A nanobody against ribosomal protein bS6

The target is bS6, a protein of the small ribosomal subunit, from Desulfuromonas. The site is a face of its beta sheet, mixing hydrophobic and charged side chains, together with neighbouring loops and an acidic tail. Every structure and binding outcome here comes from computation, and nothing has been measured.

Target sequence: MRTYETIYIVHPEIVGDGYQAIVEKFKGILEGLKANVLKVDEWGTRKLAYPVKKQGRGTYVLMAYEAAADVIAELERRMRINENVIKFQTVLLENGYQETVPAAGETEGAEDVEEEVEDNE

Starting nanobody: QVQLVESGGGSVQAGGSLRLSCAASGSISSFNVMGWFRQAPGKEREGVAALMTFFLPTYYADSVKGRFTVSLDNAKNTVYLQMNSLKPEDTALYYCAARKSLGRGFYDSSSYAYWGQGTQVTVSA

In silico complex, binder last:
Amino acid sequence: MRTYETIYIVHPEIVGDGYQAIVEKFKGILEGLKANVLKVDEWGTRKLAYPVKKQGRGTYVLMAYEAAADVIAELERRMRINENVIKFQTVLLENGYQETVPAAGETEGAEDVEEEVEDNE
Amino acid sequence: QVQLVESGGGSVQAGGSLRLSCAASGSISSFNVMGWFRQAPGKEREGVAALMTFFLPTYYADSVKGRFTVSLDNAKNTVYLQMNSLKPEDTALYYCAARKSLGRGFYDSSSYAYWGQGTQVTVSA
């Protein structure tokens, strides 16, 4: 059992009950695969720094959980085939989970995009 | 392990610009969040900006929005903080920091495992 975080972006047109169904779906997949879900953090809809699948906005959800390594492959397979998930990424937390408290300003959407291939400066 | 080294600090007149650099000795791709913090004399350290390396969202403190821009150059293992329209209240020791966790709390200094030594920025009236 290792500690992971998976962040995913839901298509911005998916709202209300449809959005909640997606959040509960992926939490349920983790629970069904015997993962220990530590946190589901819904960041809300935010501007993307560049279009992803022709979307300039997306709704971010972070899940922190403990799981066996093979759970990751199945979770990501399920995300990859879901048409309403436009991007996702999983990271391993080698030193375990540390709970943090967001500041008020962190509830705002992203302003600038962060991975640049050099040469602008 | 990984070391972070800030540079680019200095003295500038109000309204001027500076660009800070944070170079990582190891691969910067082993971190998922890079943050900039600052501390003025007699004040608490505060978060200034943060960058998520894969999804590319950024976050800015209200006091610097529209004036500061954070960016990443993966090829050079370097994160930048472009500071424009500088004000005397921006005078501080600026630190970069890194962590692997993607969780919110980008301005919580205790969530960052790796820190640089800091670079001084002084803005004259």

Residues are numbered sequentially along each chain, without an antibody numbering scheme. At the start, the binder's CDR2 sets Phe55 against target Ile7, Tyr60, Lys87, Phe88 and Gln89. In CDR3, Leu102 rests on target Ile7, Leu62 and Val91, and Arg104 pairs with target Asp41. Substitutions are always in the binder, and each variant is made from, and compared with, the best so far, called the working design.

Is binding diminished in the p.Phe54Val/p.Tyr107Leu/p.Asp108Arg/p.Ser109Pro variant? Phe54 rests on target Gln89, Tyr107 and Asp108 only graze the tail, and Ser109 has no lasting contact.

Prediction: No, it is enhanced, and this becomes the working design. The pose shifts, Val54 keeps the Gln89 contact, and Arg108 lies against target Val101 and Pro102, hydrogen bonding to the former's backbone. Removing a negative charge near an acidic tail plausibly helps, though the four substitutions share the credit.

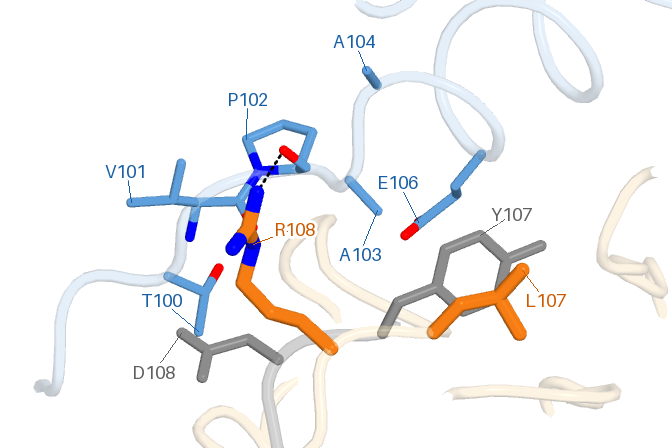
The p.Asp108Arg and p.Tyr107Leu substitutions near target Val101, Pro102 and Glu106, with old side chains gray, new ones orange and target residues blue. Dashes in these pictures mark polar contacts in a single prediction; the discussion ignores those that don't recur across predictions.

Would you call p.Phe106Val/p.Leu107His a gain or a loss? Phe106 lies against target Trp43, while Leu107 brushes target Glu106.

Prediction: Seemingly a loss. His107 hydrogen bonds to target Thr107, but Trp43 loses touch with both binder position 106 and Met52 as the pose moves. Valine may be too small to replace the ring.

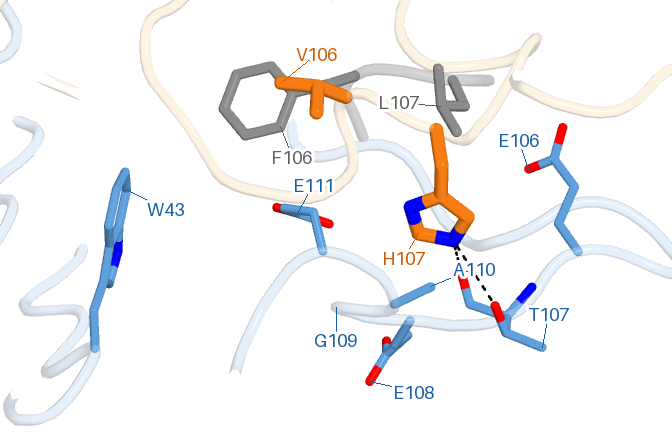
The p.Leu107His and p.Phe106Val substitutions near target Trp43, Glu106 and Thr107.

Does p.Pro57Asp/p.Phe106Tyr hurt or help? Pro57 skims target Ala49 and Tyr60, and Phe106 still sits on target Trp43.

Prediction: It helps binding, and both substitutions are kept. In an adjusted pose, Asp57 nestles against Tyr60 and hydrogen bonds to it, which proline's side chain cannot do. That is the likelier benefit, since Tyr106 only grazes Trp43.

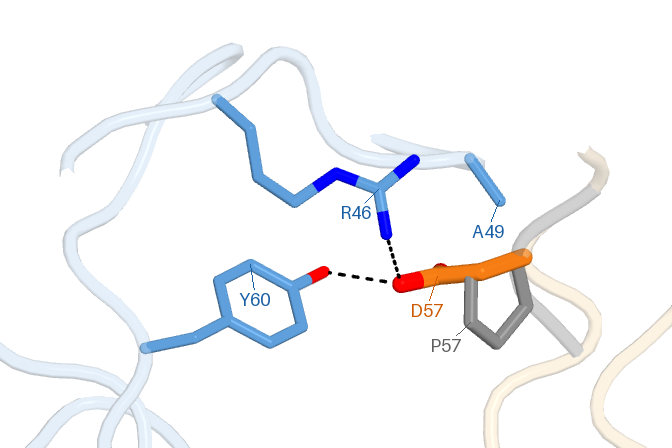
The p.Pro57Asp substitution near target Arg46, Ala49 and Tyr60, with the old binder laid onto the new pose.

What does p.Leu56Gly/p.Asp57Glu do to the interaction? Leu56 now just brushes target Ala49, and Asp57 holds target Tyr60.

Prediction: It loosens the interaction. Glu57 preserves the hydrogen bond, but the binder moves and its Tyr59 lets go of target Arg46. Glycine's flexibility or glutamate's extra length may unsettle CDR2.

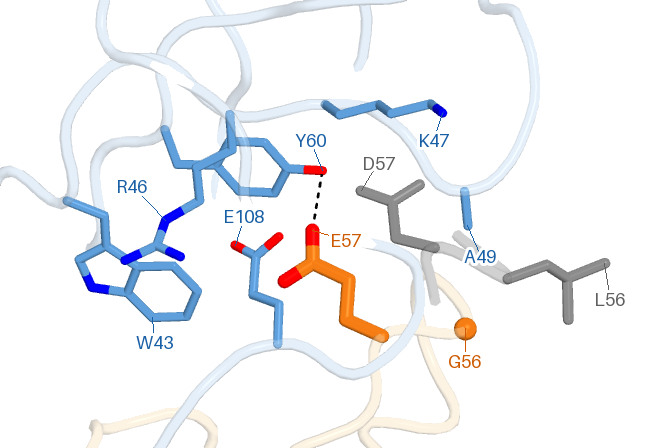
The p.Asp57Glu and p.Leu56Gly substitutions near target Arg46, Ala49 and Tyr60.

Is binding diminished in the p.Phe55Tyr/p.Tyr59His variant? Phe55 sits among target Ile7, Ile9, Tyr60, Lys87, Phe88 and Gln89, and Tyr59 hydrogen bonds to target Arg46.

Prediction: Yes, diminished. Tyr55 hydrogen bonds to the backbone of Ile7 and Gln89 but loses Phe88 in a shifted pose, and His59 makes no lasting contact. The new bonds may not repay the cost of burying a hydroxyl, or the lost Arg46 contact may be responsible.

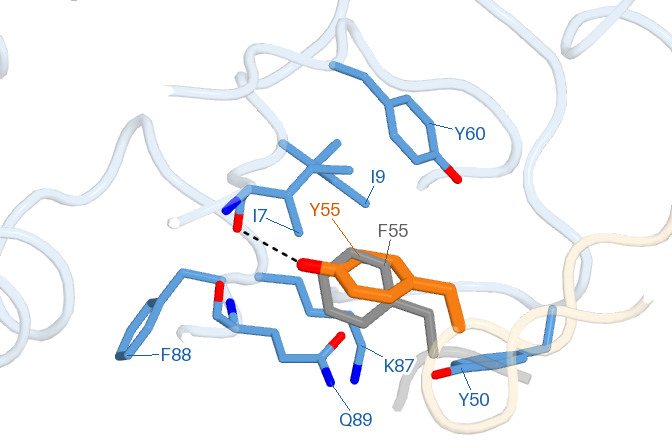
The p.Phe55Tyr substitution among target Ile7, Ile9, Tyr60, Phe88 and Gln89.

In your view, is p.Ser101Lys/p.Arg108Ile a gain or a loss? Ser101 hydrogen bonds to target Glu5, while Arg108 has no stable partner in the current pose.

Prediction: Seemingly neither, so the working design stands. Lys101 trades Glu5 for target Leu93 and the backbone of target Gln98, and Ile108 finds no partner. As the pose shifts, the backbone of binder Gly103 picks up Glu5, perhaps compensating.

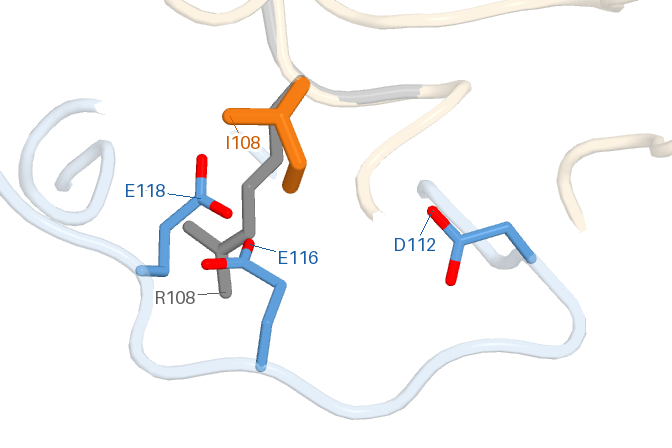
The p.Arg108Ile substitution near target Asp112, Glu116 and Glu118, with the old binder laid onto the new pose.

Say whether p.Phe55Tyr/p.Leu107Met/p.Ser111Asp/p.Tyr112Ile hurts or helps. Phe55 fills its pocket beside target Ile7 and Ile9, and the other three have no persistent target contact.

Prediction: It hurts binding badly. No reliable pose emerges, so contacts cannot explain the result. Tyr55 is again a suspect, but the other substitutions could disturb the shape or charge of CDR3.

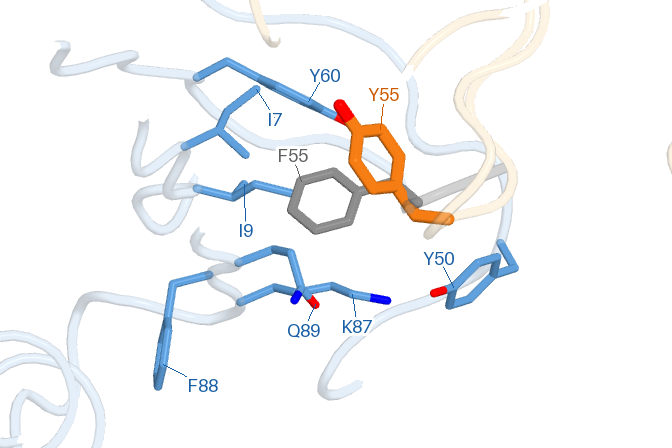
The p.Phe55Tyr substitution near target Ile7, Ile9 and Phe88, with the variant laid onto the earlier design's pose.

What does p.Asn32Ser/p.Ser111Thr do to the interaction? Asn32, in CDR1, leans on target Val91, and Ser111 has no regular partner.

Prediction: It tightens the interaction, and this becomes the working design. Ser32 only skims target Gln89 and Val91, and Thr111 grazes target Thr100. Such light contacts explain little; the benefit may be indirect, as binder Arg108 gains a salt bridge to target Glu106.

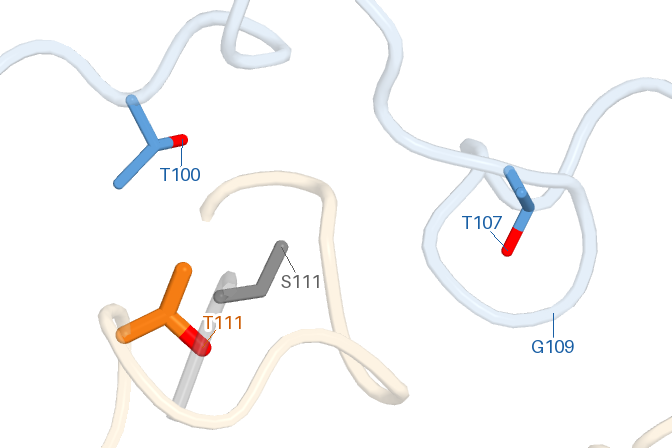
The p.Ser111Thr substitution near target Thr100, Thr107 and Gly109.

Is binding diminished in the p.Gly103Leu/p.Thr111Asn variant? Gly103 lightly touches target Glu5 and Leu62, as Thr111 does target Thr100.

Prediction: No, it is about the same, and the variant is set aside. The pose shifts, with Leu103 against target Tyr97 and Thr100, and Asn111 also on Thr100. Added contact with a probably flexible tail may be worth little.

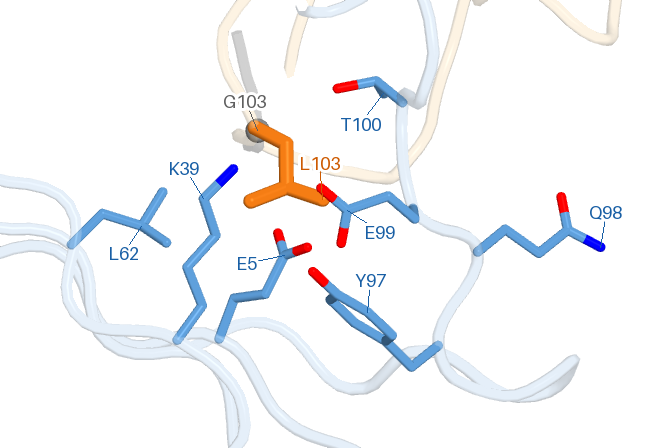
The p.Gly103Leu substitution near target Glu5, Leu62, Tyr97 and Thr100.

Would you judge p.Val54Lys/p.Thr58Val/p.Gly105Asn/p.Thr111Tyr a gain or a loss? Val54 rests on target Gln89, Thr58 has no lasting contact, and Gly105 and Thr111 brush the tail.

Prediction: Seemingly a wash, and none is kept. Lys54 still meets Gln89 and Tyr111 settles on target Val101 and Pro102, while binder Arg108 stops resting on target Glu106. One tail contact may simply replace another.

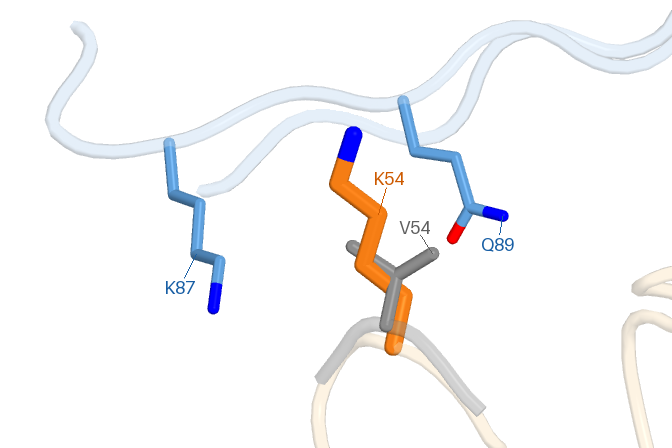
The p.Val54Lys substitution beside target Lys87 and Gln89.

Does p.Ser101Arg/p.Leu107Ile hurt or help? Ser101 hydrogen bonds to target Glu5, and Leu107 grazes target Gly109.

Prediction: It hurts binding. Arg101 reaches target Leu93 and the Gln98 backbone, and Ile107 meets target Glu111. Lysine gave up the same Glu5 bond in a variant that held steady, so that loss alone is not a sufficient explanation.

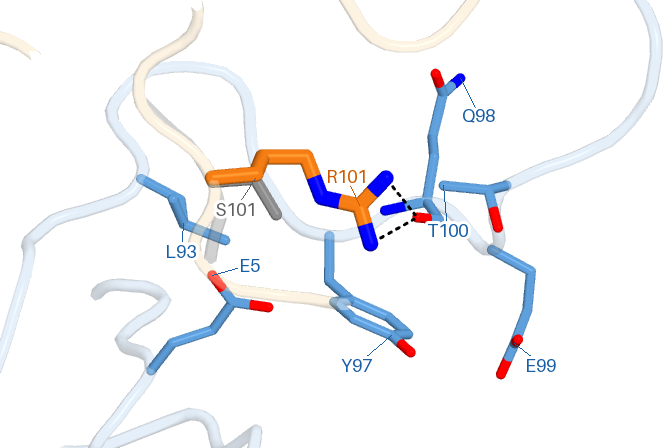
The p.Ser101Arg substitution near target Glu5, Leu93 and Gln98.

Say what p.Val54Arg/p.Tyr106Phe does to the interaction. Val54 lies on target Gln89, and Tyr106 skims target Trp43.

Prediction: Nothing notable; the interaction holds, and the working design stays. Arg54 retains Gln89 and Phe106 settles onto Trp43, while binder Arg108 loses its salt bridge. Position 54 appears tolerant, perhaps because all these side chains can reach Gln89.

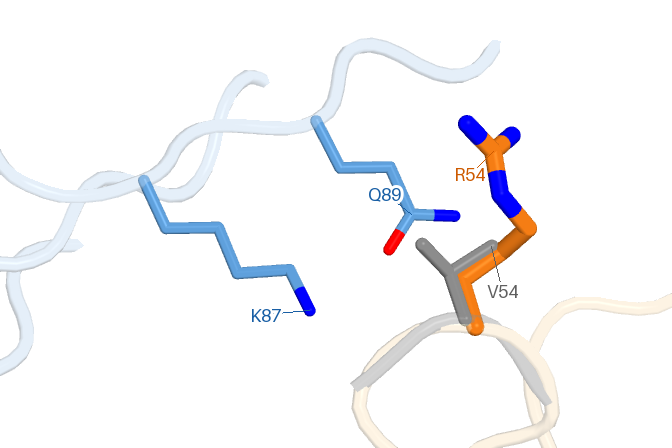
The p.Val54Arg substitution beside target Lys87 and Gln89.

Is binding diminished in the p.Tyr59Trp/p.Arg108Ile variant? Tyr59 now only brushes target Trp43, Arg46 and Glu116, while Arg108 engages target Val101, Pro102 and Glu106.

Prediction: No, it is undiminished, but no better, so neither is kept. In a shifted pose, Trp59 lies against Arg46, and Ile108 against target Pro102, Thr107 and Glu108. The salt bridge seems replaceable.

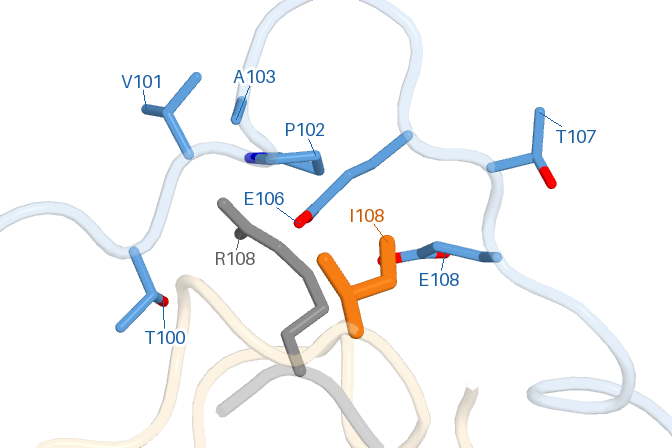
The p.Arg108Ile substitution near target Pro102, Glu106, Thr107 and Glu108.

Is p.Leu56Ile/p.Arg108Asp, in your view, a gain or a loss? Leu56 now rests on target Tyr50, and Arg108 holds the tail at target Val101, Pro102 and Glu106.

Prediction: Seemingly a large loss. The binder shifts, Ile56 merely grazes target Ala49 and Tyr50, and Asp108 makes no stable contact. Since uncharged isoleucine is tolerated at 108, repulsion from the acidic tail is plausible, though the poorer fit at 56 may contribute.

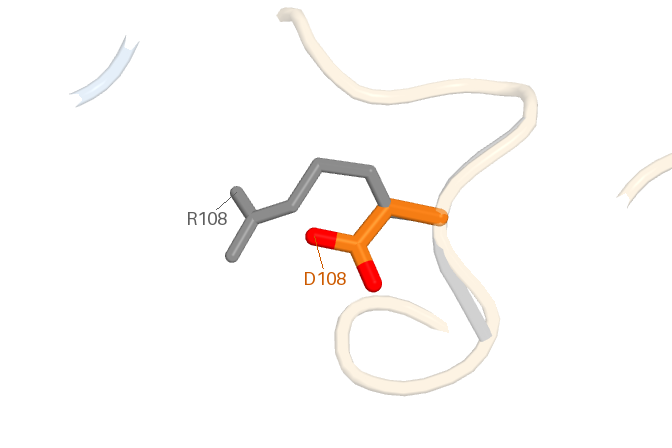
The p.Arg108Asp substitution, with the old binder laid onto the new pose and no target residue close enough to draw.

Say whether p.Phe55Tyr/p.Leu102Lys hurts or helps. Phe55 occupies its pocket, while Leu102 covers target Ile7, Gln89 and Val91 and hydrogen bonds through its backbone to target Glu5.

Prediction: It hurts binding severely, leaving no trustworthy pose. Adding a hydroxyl and a charge at two largely hydrophobic contacts is probably costly, though their effects cannot be separated.

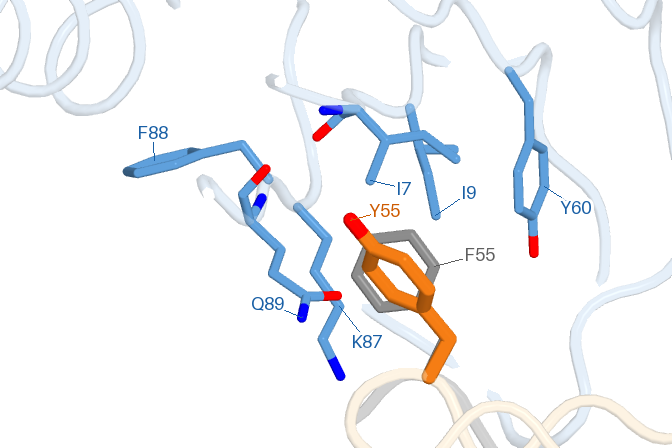
The p.Phe55Tyr substitution near target Ile7, Ile9 and Gln89, with the variant laid onto the earlier design's pose.

What does p.Tyr106Phe/p.Arg108Gln do to the interaction? Tyr106 lightly touches target Trp43, and Arg108 has its salt bridge to target Glu106.

Prediction: Little changes, and the working design is retained. The pose moves, Phe106 lies on Trp43, and Gln108 meets target Ala103. Again, position 108 seems able to do without a positive charge.

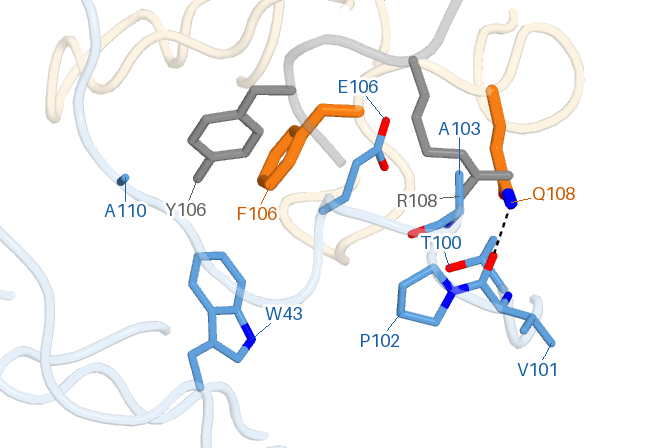
The p.Arg108Gln and p.Tyr106Phe substitutions near target Trp43, Ala103 and Glu106.

Is binding diminished in the p.Leu56His/p.Asp57Asn/p.Tyr59Phe/p.Thr111Asn variant? Leu56 rests on target Tyr50, Asp57 bonds to target Tyr60, and Tyr59 and Thr111 make only glancing contacts.

Prediction: Yes, diminished. His56 and Asn57 keep those partners and add hydrogen bonds to target Glu121 and the Lys47 backbone, respectively, while Phe59 and Asn111 lie against the tail. The pose shifts and binder Arg108 leaves target Glu106, but the contacts offer no clear cause.

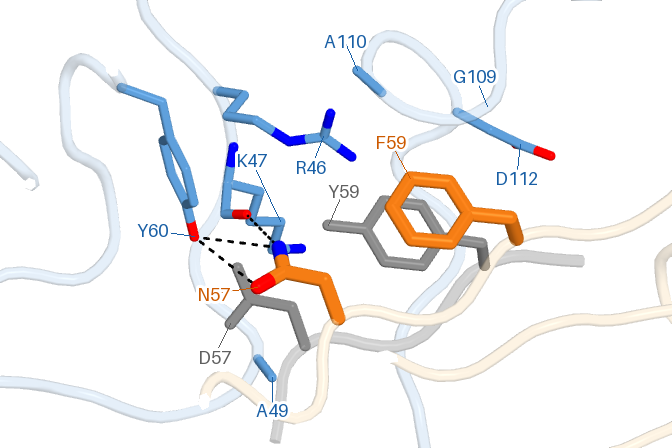
The p.Tyr59Phe and p.Asp57Asn substitutions near target Lys47, Tyr60, Gly109 and Ala110.

The best design overall is therefore the working design that came from p.Asn32Ser/p.Ser111Thr. It also carries p.Phe54Val/p.Tyr107Leu/p.Asp108Arg/p.Ser109Pro and p.Pro57Asp/p.Phe106Tyr, and is predicted to bind far better than the starting nanobody, with a confidently modelled interface.

Final nanobody: QVQLVESGGGSVQAGGSLRLSCAASGSISSFSVMGWFRQAPGKEREGVAALMTVFLDTYYADSVKGRFTVSLDNAKNTVYLQMNSLKPEDTALYYCAARKSLGRGYLRPSTYAYWGQGTQVTVSA

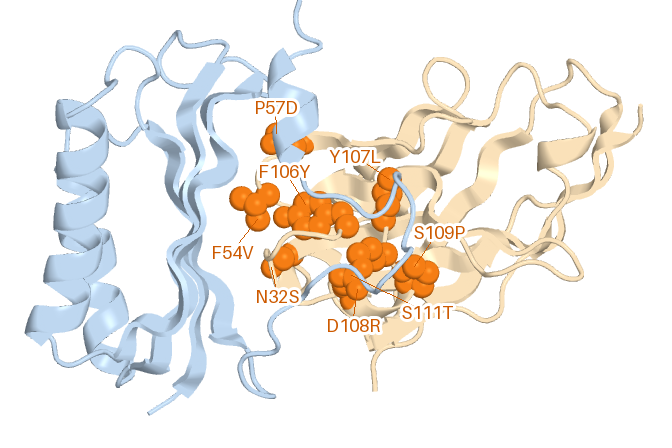
The whole final complex, with the target pale blue, the binder pale orange and side chains that differ from the start as orange spheres.

What, then, does this target want? The predictions favor hydrophobic side chains on its sheet: binder Phe55 in the pocket by target Ile7, Ile9 and Phe88, and binder Leu102 over target Ile7 and Val91. Around these, they favor Leu56 on target Tyr50, Asp57 bonded to target Tyr60, Ser101 bonded to target Glu5, and an aromatic ring at 106 near target Trp43. Binder Met52 and Arg104 also meet Trp43, and Arg104 forms salt bridges to target Asp41 and Asp112, but neither is ever varied. Position 54 accepts valine, lysine or arginine, and 108 accepts positive or neutral side chains.

The predictions disfavor tyrosine at 55, lysine at 102, valine at 106, aspartate at 108 and the replacements tried for Leu56, though each is seen only alongside other substitutions. Extra contacts with the acidic tail do not reliably improve predicted binding.